How does a small protein hold on to a largely helical surface where greasy side chains lie among polar and charged ones? Burying the first kind is rewarding, while covering the others means replacing the water around them. That is the problem posed by this site on a bacterial glutathione transferase, and the candidate is an 85-residue minibinder. Every structure and every verdict on binding here comes from computation, not measurement.

The target sequence: FYRVQREYLEELYPDTAIYPKDIQARARARQIQAWLRSDLVALRTERPTDVIFIQPKSTPLSEEGKKAAEKLFFVAEKLLASDAEFLFGSWSIVDAELALMLQRLIQNGDAVSERLKNYALQQWQRPSVQKWLALRHK

The starting binder: SPKLTLSALQAAIYMAKQSYENVKGMKDKDNKMRILKMQKRNLEDYIEQLENMEVDEDDEDTAEELLEIAKDLLAKVEEAMRENS

Here is the predicted structure of the unmutated complex.
Amino acid sequence: FYRVQREYLEELYPDTAIYPKDIQARARARQIQAWLRSDLVALRTERPTDVIFIQPKSTPLSEEGKKAAEKLFFVAEKLLASDAEFLFGSWSIVDAELALMLQRLIQNGDAVSERLKNYALQQWQRPSVQKWLALRHK
Amino acid sequence: SPKLTLSALQAAIYMAKQSYENVKGMKDKDNKMRILKMQKRNLEDYIEQLENMEVDEDDEDTAEELLEIAKDLLAKVEEAMRENS
């Protein structure tokens, strides 16, 4: 349980390798990152990372959990408009963090749109993301 | 790829199993193939690590079980790749 204390991918890689190079895109990336780390409390509580590393939760989402999930979907769909593969044109750490938030629902079998499921699964299979996840569990 | 402990491999293989269940129903064939290829690469790495791991007597049953699960999952991924081609 305490073996997942290394939660941030940036602890493994320098910032210049994992954030957008454009200054405005980088500021927006950090803004999204801060949002994912601070909001959606009911979702993060009801679908903890145990769903990803150990087993699904059988308890349905509460009203608050459903509202948090709907907020996540609304924001993610706006950020990934149309057929965007990445939030900022190429892969960045925020794609991994958004995918992690979605994976709390996907890995539990909760309803997620095909678009967001495909996005999250694509980010999930990257070797850098898998290394990060495996080391977090350790 | 980093060397993983037995506990980390257990988590990685669990994550791979769940990820495969979500990928096998994917409709976008090009994206599905891309993901399946990455899953195959990851599983081959886990299997190699398990096969080369020195395990304590207490962990032998766990390591053997994980290796069997990983190999079964790799076979499913390869089957899915064939069906998707």

Each step makes replacements in the incumbent, the best binder so far, and is compared with it. The starting binder has no reliably predicted position on the target.

Do P2G, in a binder loop, and N42Q, in its second helix, compromise predicted binding? Neither Pro2 nor Asn42 has a contact we can trust. Yes, the variant fares worse. It too fails to settle on the target, so contacts offer no explanation.

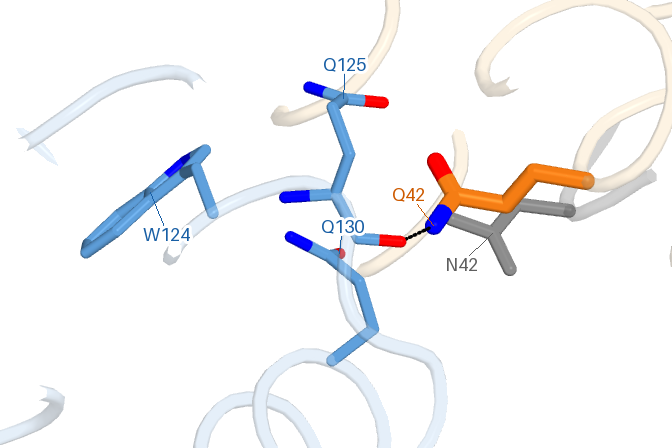
N42Q near the target's Trp124, Gln125 and Gln130, with the old side chain gray, the new one orange and target residues blue. In every panel, a dashed line is a polar contact in that particular model; the text follows the consensus of the predictions, so the two can differ.

Would passing over D28N, in a loop, and R34K, in the second helix, mean missing a better binder? Asp28 and Arg34 likewise have no known partners. Yes, predicted binding improves, and this becomes the incumbent. A definite pose appears: Lys34 forms a salt bridge with the target's Glu85 and both hydrogen-bonds to and rests against Gln122, while Asn28 grazes the target's Glu114. Removing a negative charge near that glutamate may also help, but the credit cannot be divided.

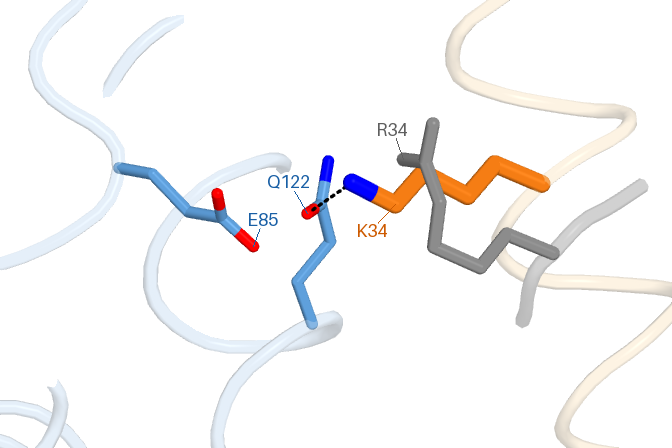
R34K beside the target's Glu85 and Gln122.

In the first helix, Gln18 only brushes the target's Gln107. Is the Q18R variant predicted to bind more tightly or more loosely? More tightly, and it is carried forward. Arg18 hydrogen-bonds to the target's Gln107, including its backbone, and to the backbone of Val51. Arginine's reach and hydrogen-bond donors probably explain the gain, which comes even as the binder's Ala8 leaves the target's Ala134.

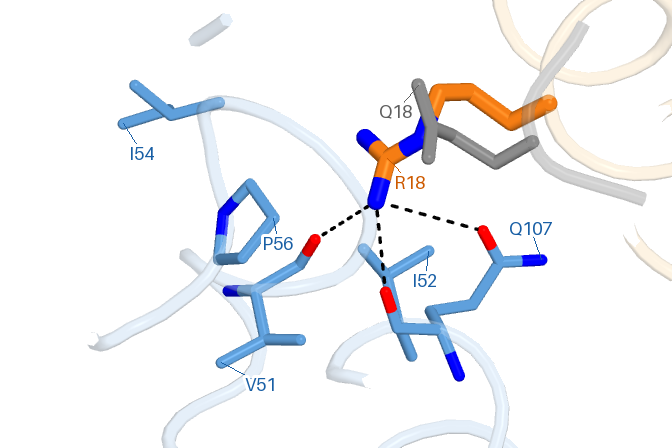
Q18R with the target's Val51, Ile52 and Gln107.

How do T5W and K34R affect the computed favourability of binding? Thr5, in a loop, has no lasting partner, while Lys34 holds the target's Glu85 and Gln122. It goes down. Trp5 lies against the target's Gln5, but Arg34 lacks the salt bridge and only skims Gln122. The charge is unchanged, so lysine's shape may fit better, though the tryptophan could share the blame.

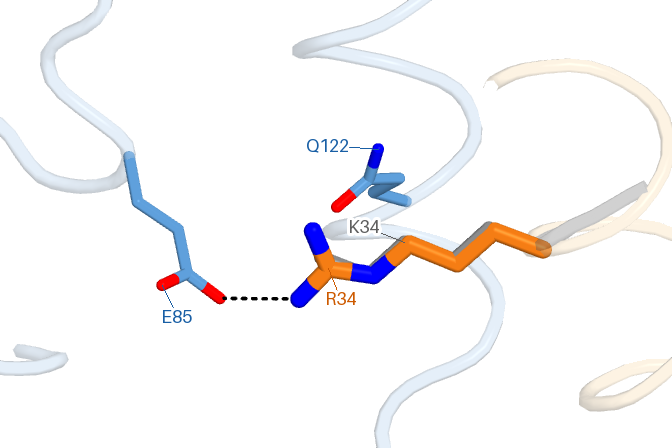
K34R beside the target's Glu85 and Gln122.

Do Y14V and R18Q make a weaker or stronger partner? In the first helix, Tyr14 leans on the target's Phe53 and hydrogen-bonds to the Ile54 backbone, while Arg18 bonds to Val51 and Gln107. Weaker, the prediction says. Val14 keeps no steady contact, and Gln18 merely grazes the target's Ile52 and Gln107. Both seem too short to do their predecessors' jobs.

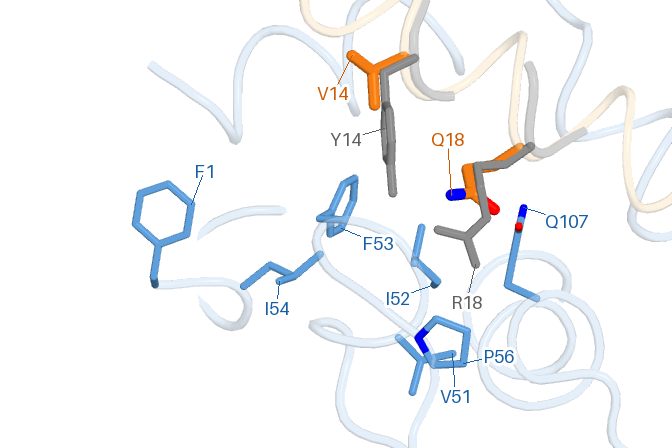
R18Q and Y14V facing the target's Ile52, Phe53, Ile54 and Gln107.

Do P2I and M15V compromise predicted binding? Pro2 rests on the target's Lys131, and Met15, in the first helix, on Phe53 and Leu133. No, they roughly match the incumbent, which stays. Ile2 keeps the same partner, and Val15 finds the target's Ile52 and Trp124. Packing gained elsewhere may offset lost hydrogen bonds to the target's Gln107 and Gln125.

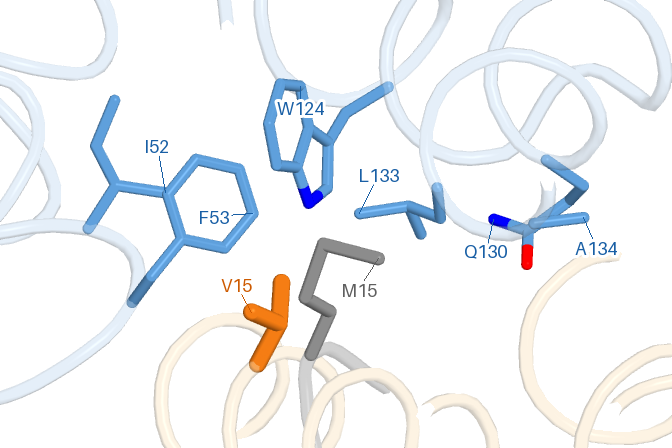
M15V among the target's Ile52, Phe53, Trp124 and Leu133.

In the second helix, Asn31 sits against the target's Asn118 and Tyr46 brushes Gln130. Would skipping N31E and Y46D mean missing a better binder? No, predicted binding declines sharply, and no dependable pose remains. Carboxylates are costly to strip of water, and neither of those target partners offers a positive charge in return. Either replacement could be responsible.

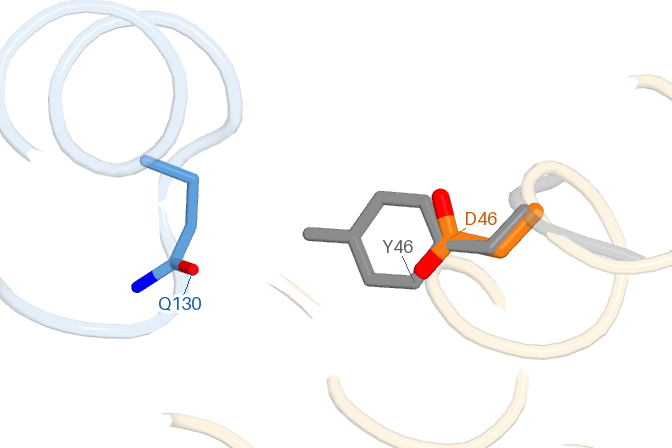
Y46D near the target's Gln130, with the variant laid onto the earlier design's pose.

With V23D and Q39E, is the binder predicted to hold more tightly or more loosely? Val23, in the first helix, just reaches the target's Leu121, and Gln39, in the second, lies against Gln125. Far more loosely. Again the model cannot place the binder with confidence, plausibly because acids now face a leucine and an uncharged amide.

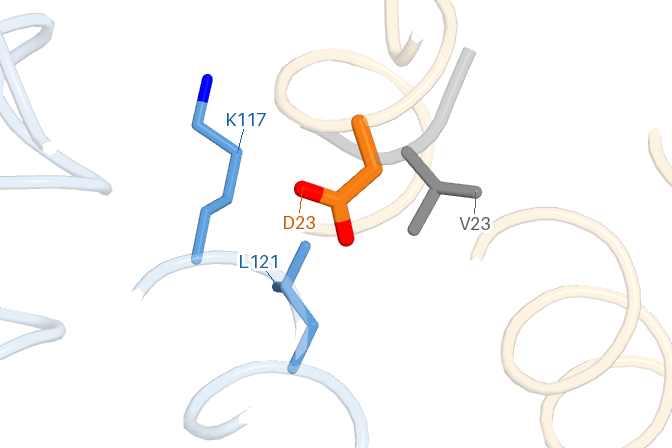
V23D near the target's Lys117 and Leu121, with the variant laid onto the earlier design's pose.

How does Q39Y alone, replacing that same neighbour of the target's Gln125, affect the computed favourability of binding? It goes down. Tyr39 keeps the packing and adds a hydrogen bond to Gln125, and the binder's Met38 and Asn42 gain contacts. However, Tyr14 loses its bond to the target's Ile54, and Arg18 its bonds to Gln107. The bulky ring may shift the binder, helping one helix at the other's expense.

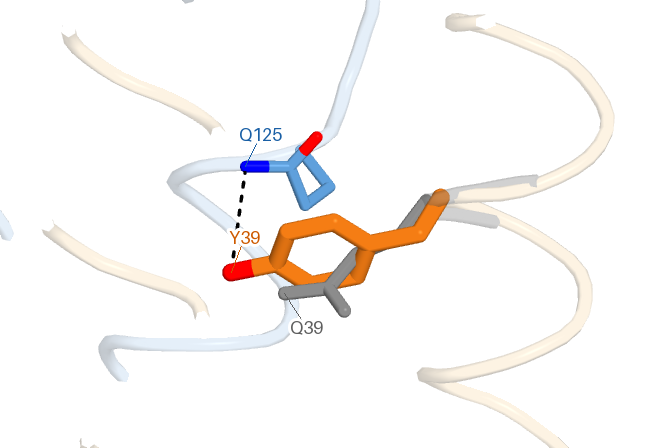
Q39Y beside the target's Gln125.

The binder's Asn28 now makes a backbone hydrogen bond with the target's Glu114. Is the N28Y variant a weaker or stronger partner? Weaker, by prediction. Tyr28 preserves that bond and adds packing against Glu114, so the contacts do not explain the decline.

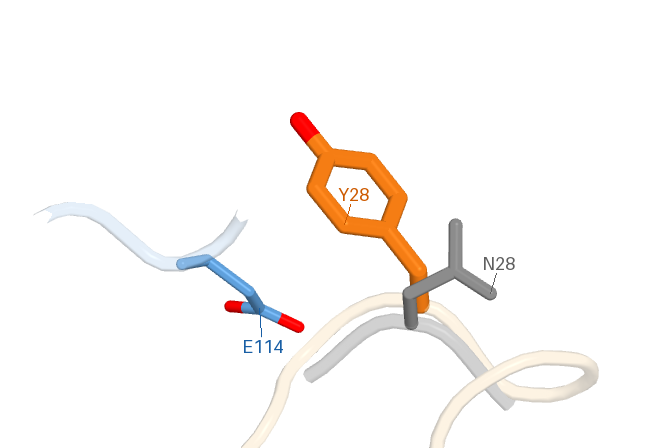
N28Y beside the target's Glu114.

Do T5N and R18V compromise predicted binding? Thr5 has no regular partner, whereas Arg18 bonds to the target's Val51 and Gln107. No, they come out about level, and the incumbent stays. Asn5 is equally unengaged, Val18 presses against Gln107, and the binder's Ala8 regains the target's Ala134. Nonpolar packing can apparently stand in for the arginine's hydrogen bonds.

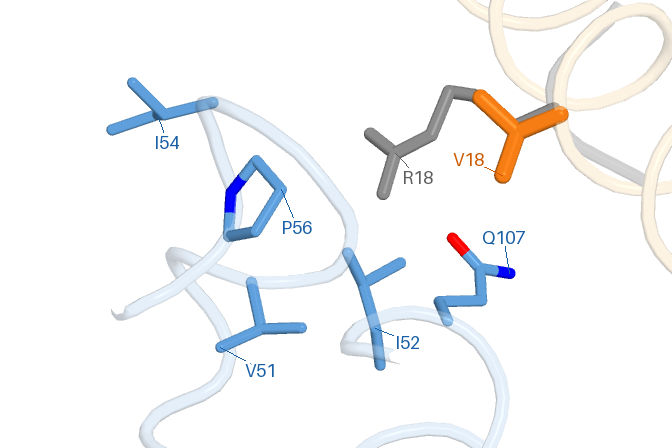
R18V with the target's Val51, Ile52 and Gln107.

Would leaving out A11V and N22V mean missing a better binder? Both lie in the first helix, Ala11 against the target's Ala134 and Asn22 against Ile106 and Leu121. Yes, predicted binding improves greatly, giving a new incumbent. The valines keep the same partners, but Val11 offers more nonpolar surface and Val22 removes a polar amide from a greasy patch, a likely reason for their joint success. The binder's Met15 moves from the target's Phe53 to Trp124, Arg18 adds a bond to the Ile52 backbone, and Lys34 loses its salt bridge, which thus seems dispensable.

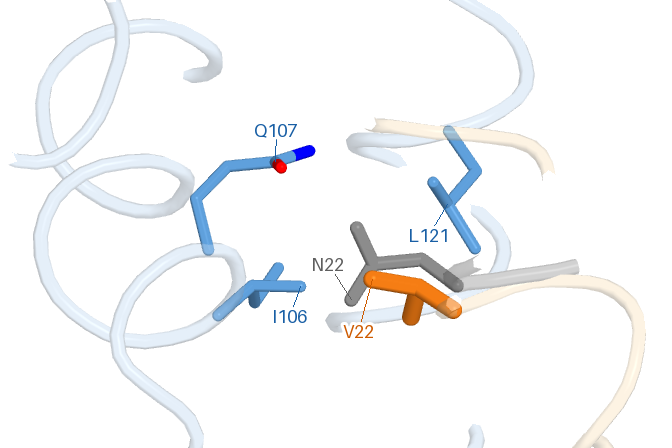
N22V with the target's Ile106, Gln107 and Leu121.

Val11 covers the target's Ala134, and Met38, in the second helix, lies on Gln125. Are V11A and M38R predicted to tighten or loosen binding? They loosen it. Ala11 meets the target's His137 instead, while Arg38 keeps Gln125 but comes close to the target's Arg126. Repulsion, reduced packing or both could account for the loss.

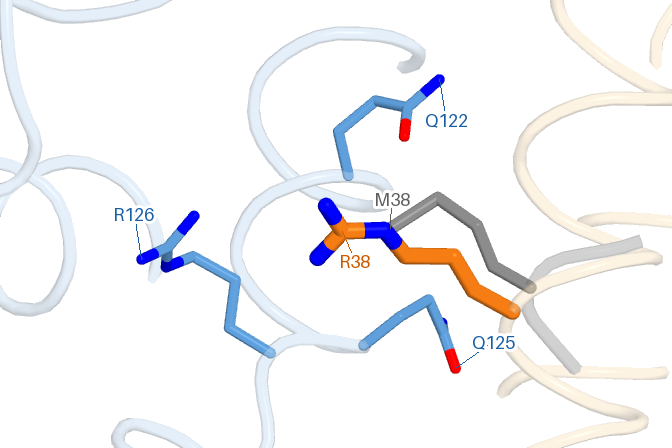
M38R near the target's Gln122, Gln125 and Arg126.

What do S19I and K27D do to the computed favourability of binding? Ser19, in the first helix, lightly touches the target's Gln107, Leu121, Trp124 and Gln125, and the loop residue Lys27 makes a backbone hydrogen bond with Glu114. It falls steeply. Asp27 puts a negative charge beside that glutamate. Ile19 settles against the target's Leu121 and Trp124, but the binder's Arg18, Val23 and Ile35 lose packing, so crowding may compound the repulsion.

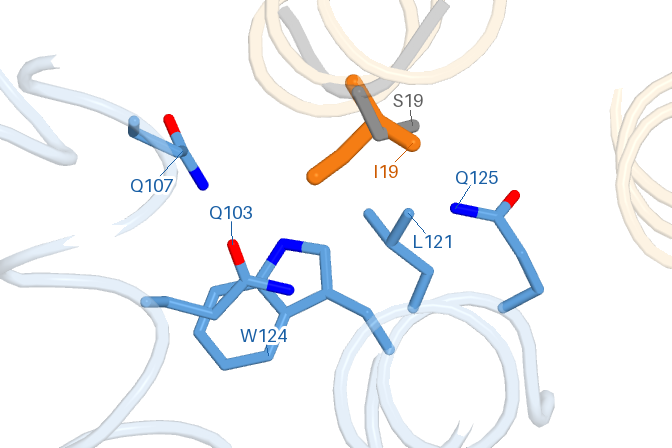
S19I among the target's Gln107, Leu121, Trp124 and Gln125.

Is the variant with V11N and R18T a weaker or stronger partner? Val11 rests on the target's Ala134, while Arg18 bonds to the backbones of Val51, Ile52 and Gln107 and lies along Gln107. Weaker, the model suggests. Asn11 stays on Ala134 and hydrogen-bonds to its backbone, but Thr18 scarcely reaches Gln107. Threonine seems to supply neither arginine's bonds nor valine's packing, although the polar Asn11 may also carry a cost.

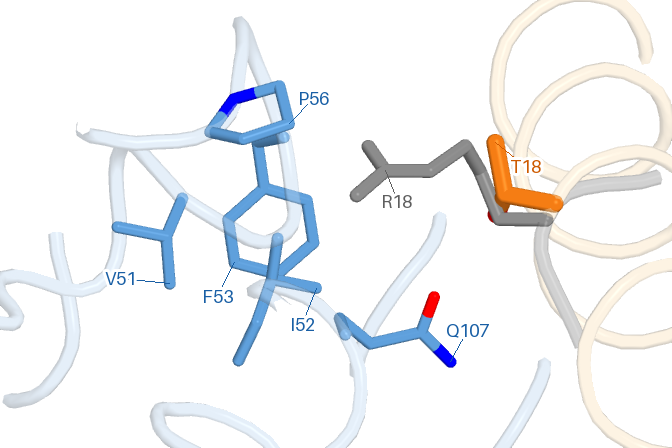
R18T with the target's Val51, Ile52 and Gln107.

Do A8M and Q39V compromise predicted binding? Ala8, in the first helix, grazes the target's Ala134, and Gln39 lies on Gln125. No, they are about even with the incumbent, which stays. Met8 spreads over the target's Lys131, Ala134 and Leu135, and Val39 keeps Gln125. Those gains may be cancelled as Arg18 loses its bonds to the target's Val51 and Ile52 and its packing on Gln107.

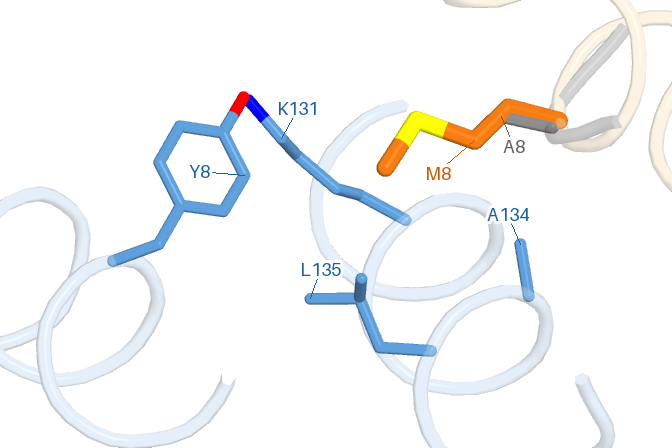
A8M with the target's Lys131, Ala134 and Leu135.

The best design overall therefore carries D28N, R34K, Q18R, A11V and N22V. Its predicted binding is far better than that of the starting binder, and its interface is modelled with confidence.

Its sequence: SPKLTLSALQVAIYMAKRSYEVVKGMKNKDNKMKILKMQKRNLEDYIEQLENMEVDEDDEDTAEELLEIAKDLLAKVEEAMRENS

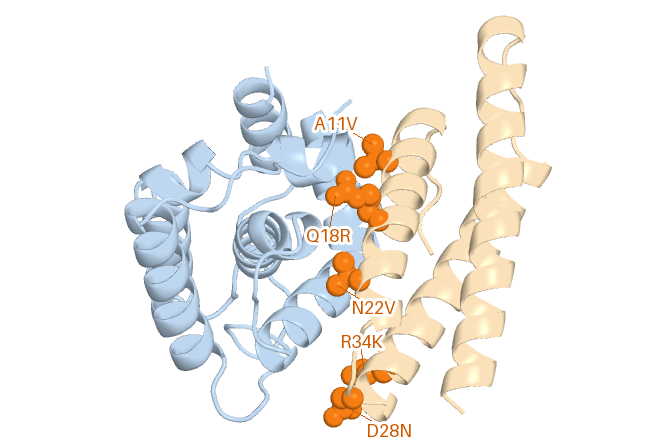
The final complex, with the target pale blue, the binder pale orange and side chains that differ from the start as orange spheres.

So what does this target want? Along the binder's first helix, the predictions favor nonpolar packing: valine at 11 against the target's Ala134, valines at 22 and 23 on the Ile106 and Leu121 patch, tyrosine at 14 on Phe53, and methionine, or perhaps valine, at 15 by Trp124. Position 18 does well when it engages the target's Gln107, with arginine also reaching the backbone of Val51 and Ile52, or with valine packing instead.

Along the second helix, they favor lysine at 34 beside the target's Gln122 and uncharged side chains at 31, 35, 38, 39, 42 and 46, facing the stretch from Asn118 to Gln130. They discourage tyrosine at 28 or 39. With less certainty, since these replacements came in pairs, they also discourage acids on the binding face or near the target's Glu114, a positive charge near its Arg126, and bulk at binder position 19. An added contact is no guarantee of better predicted binding, especially when it disturbs those already in place.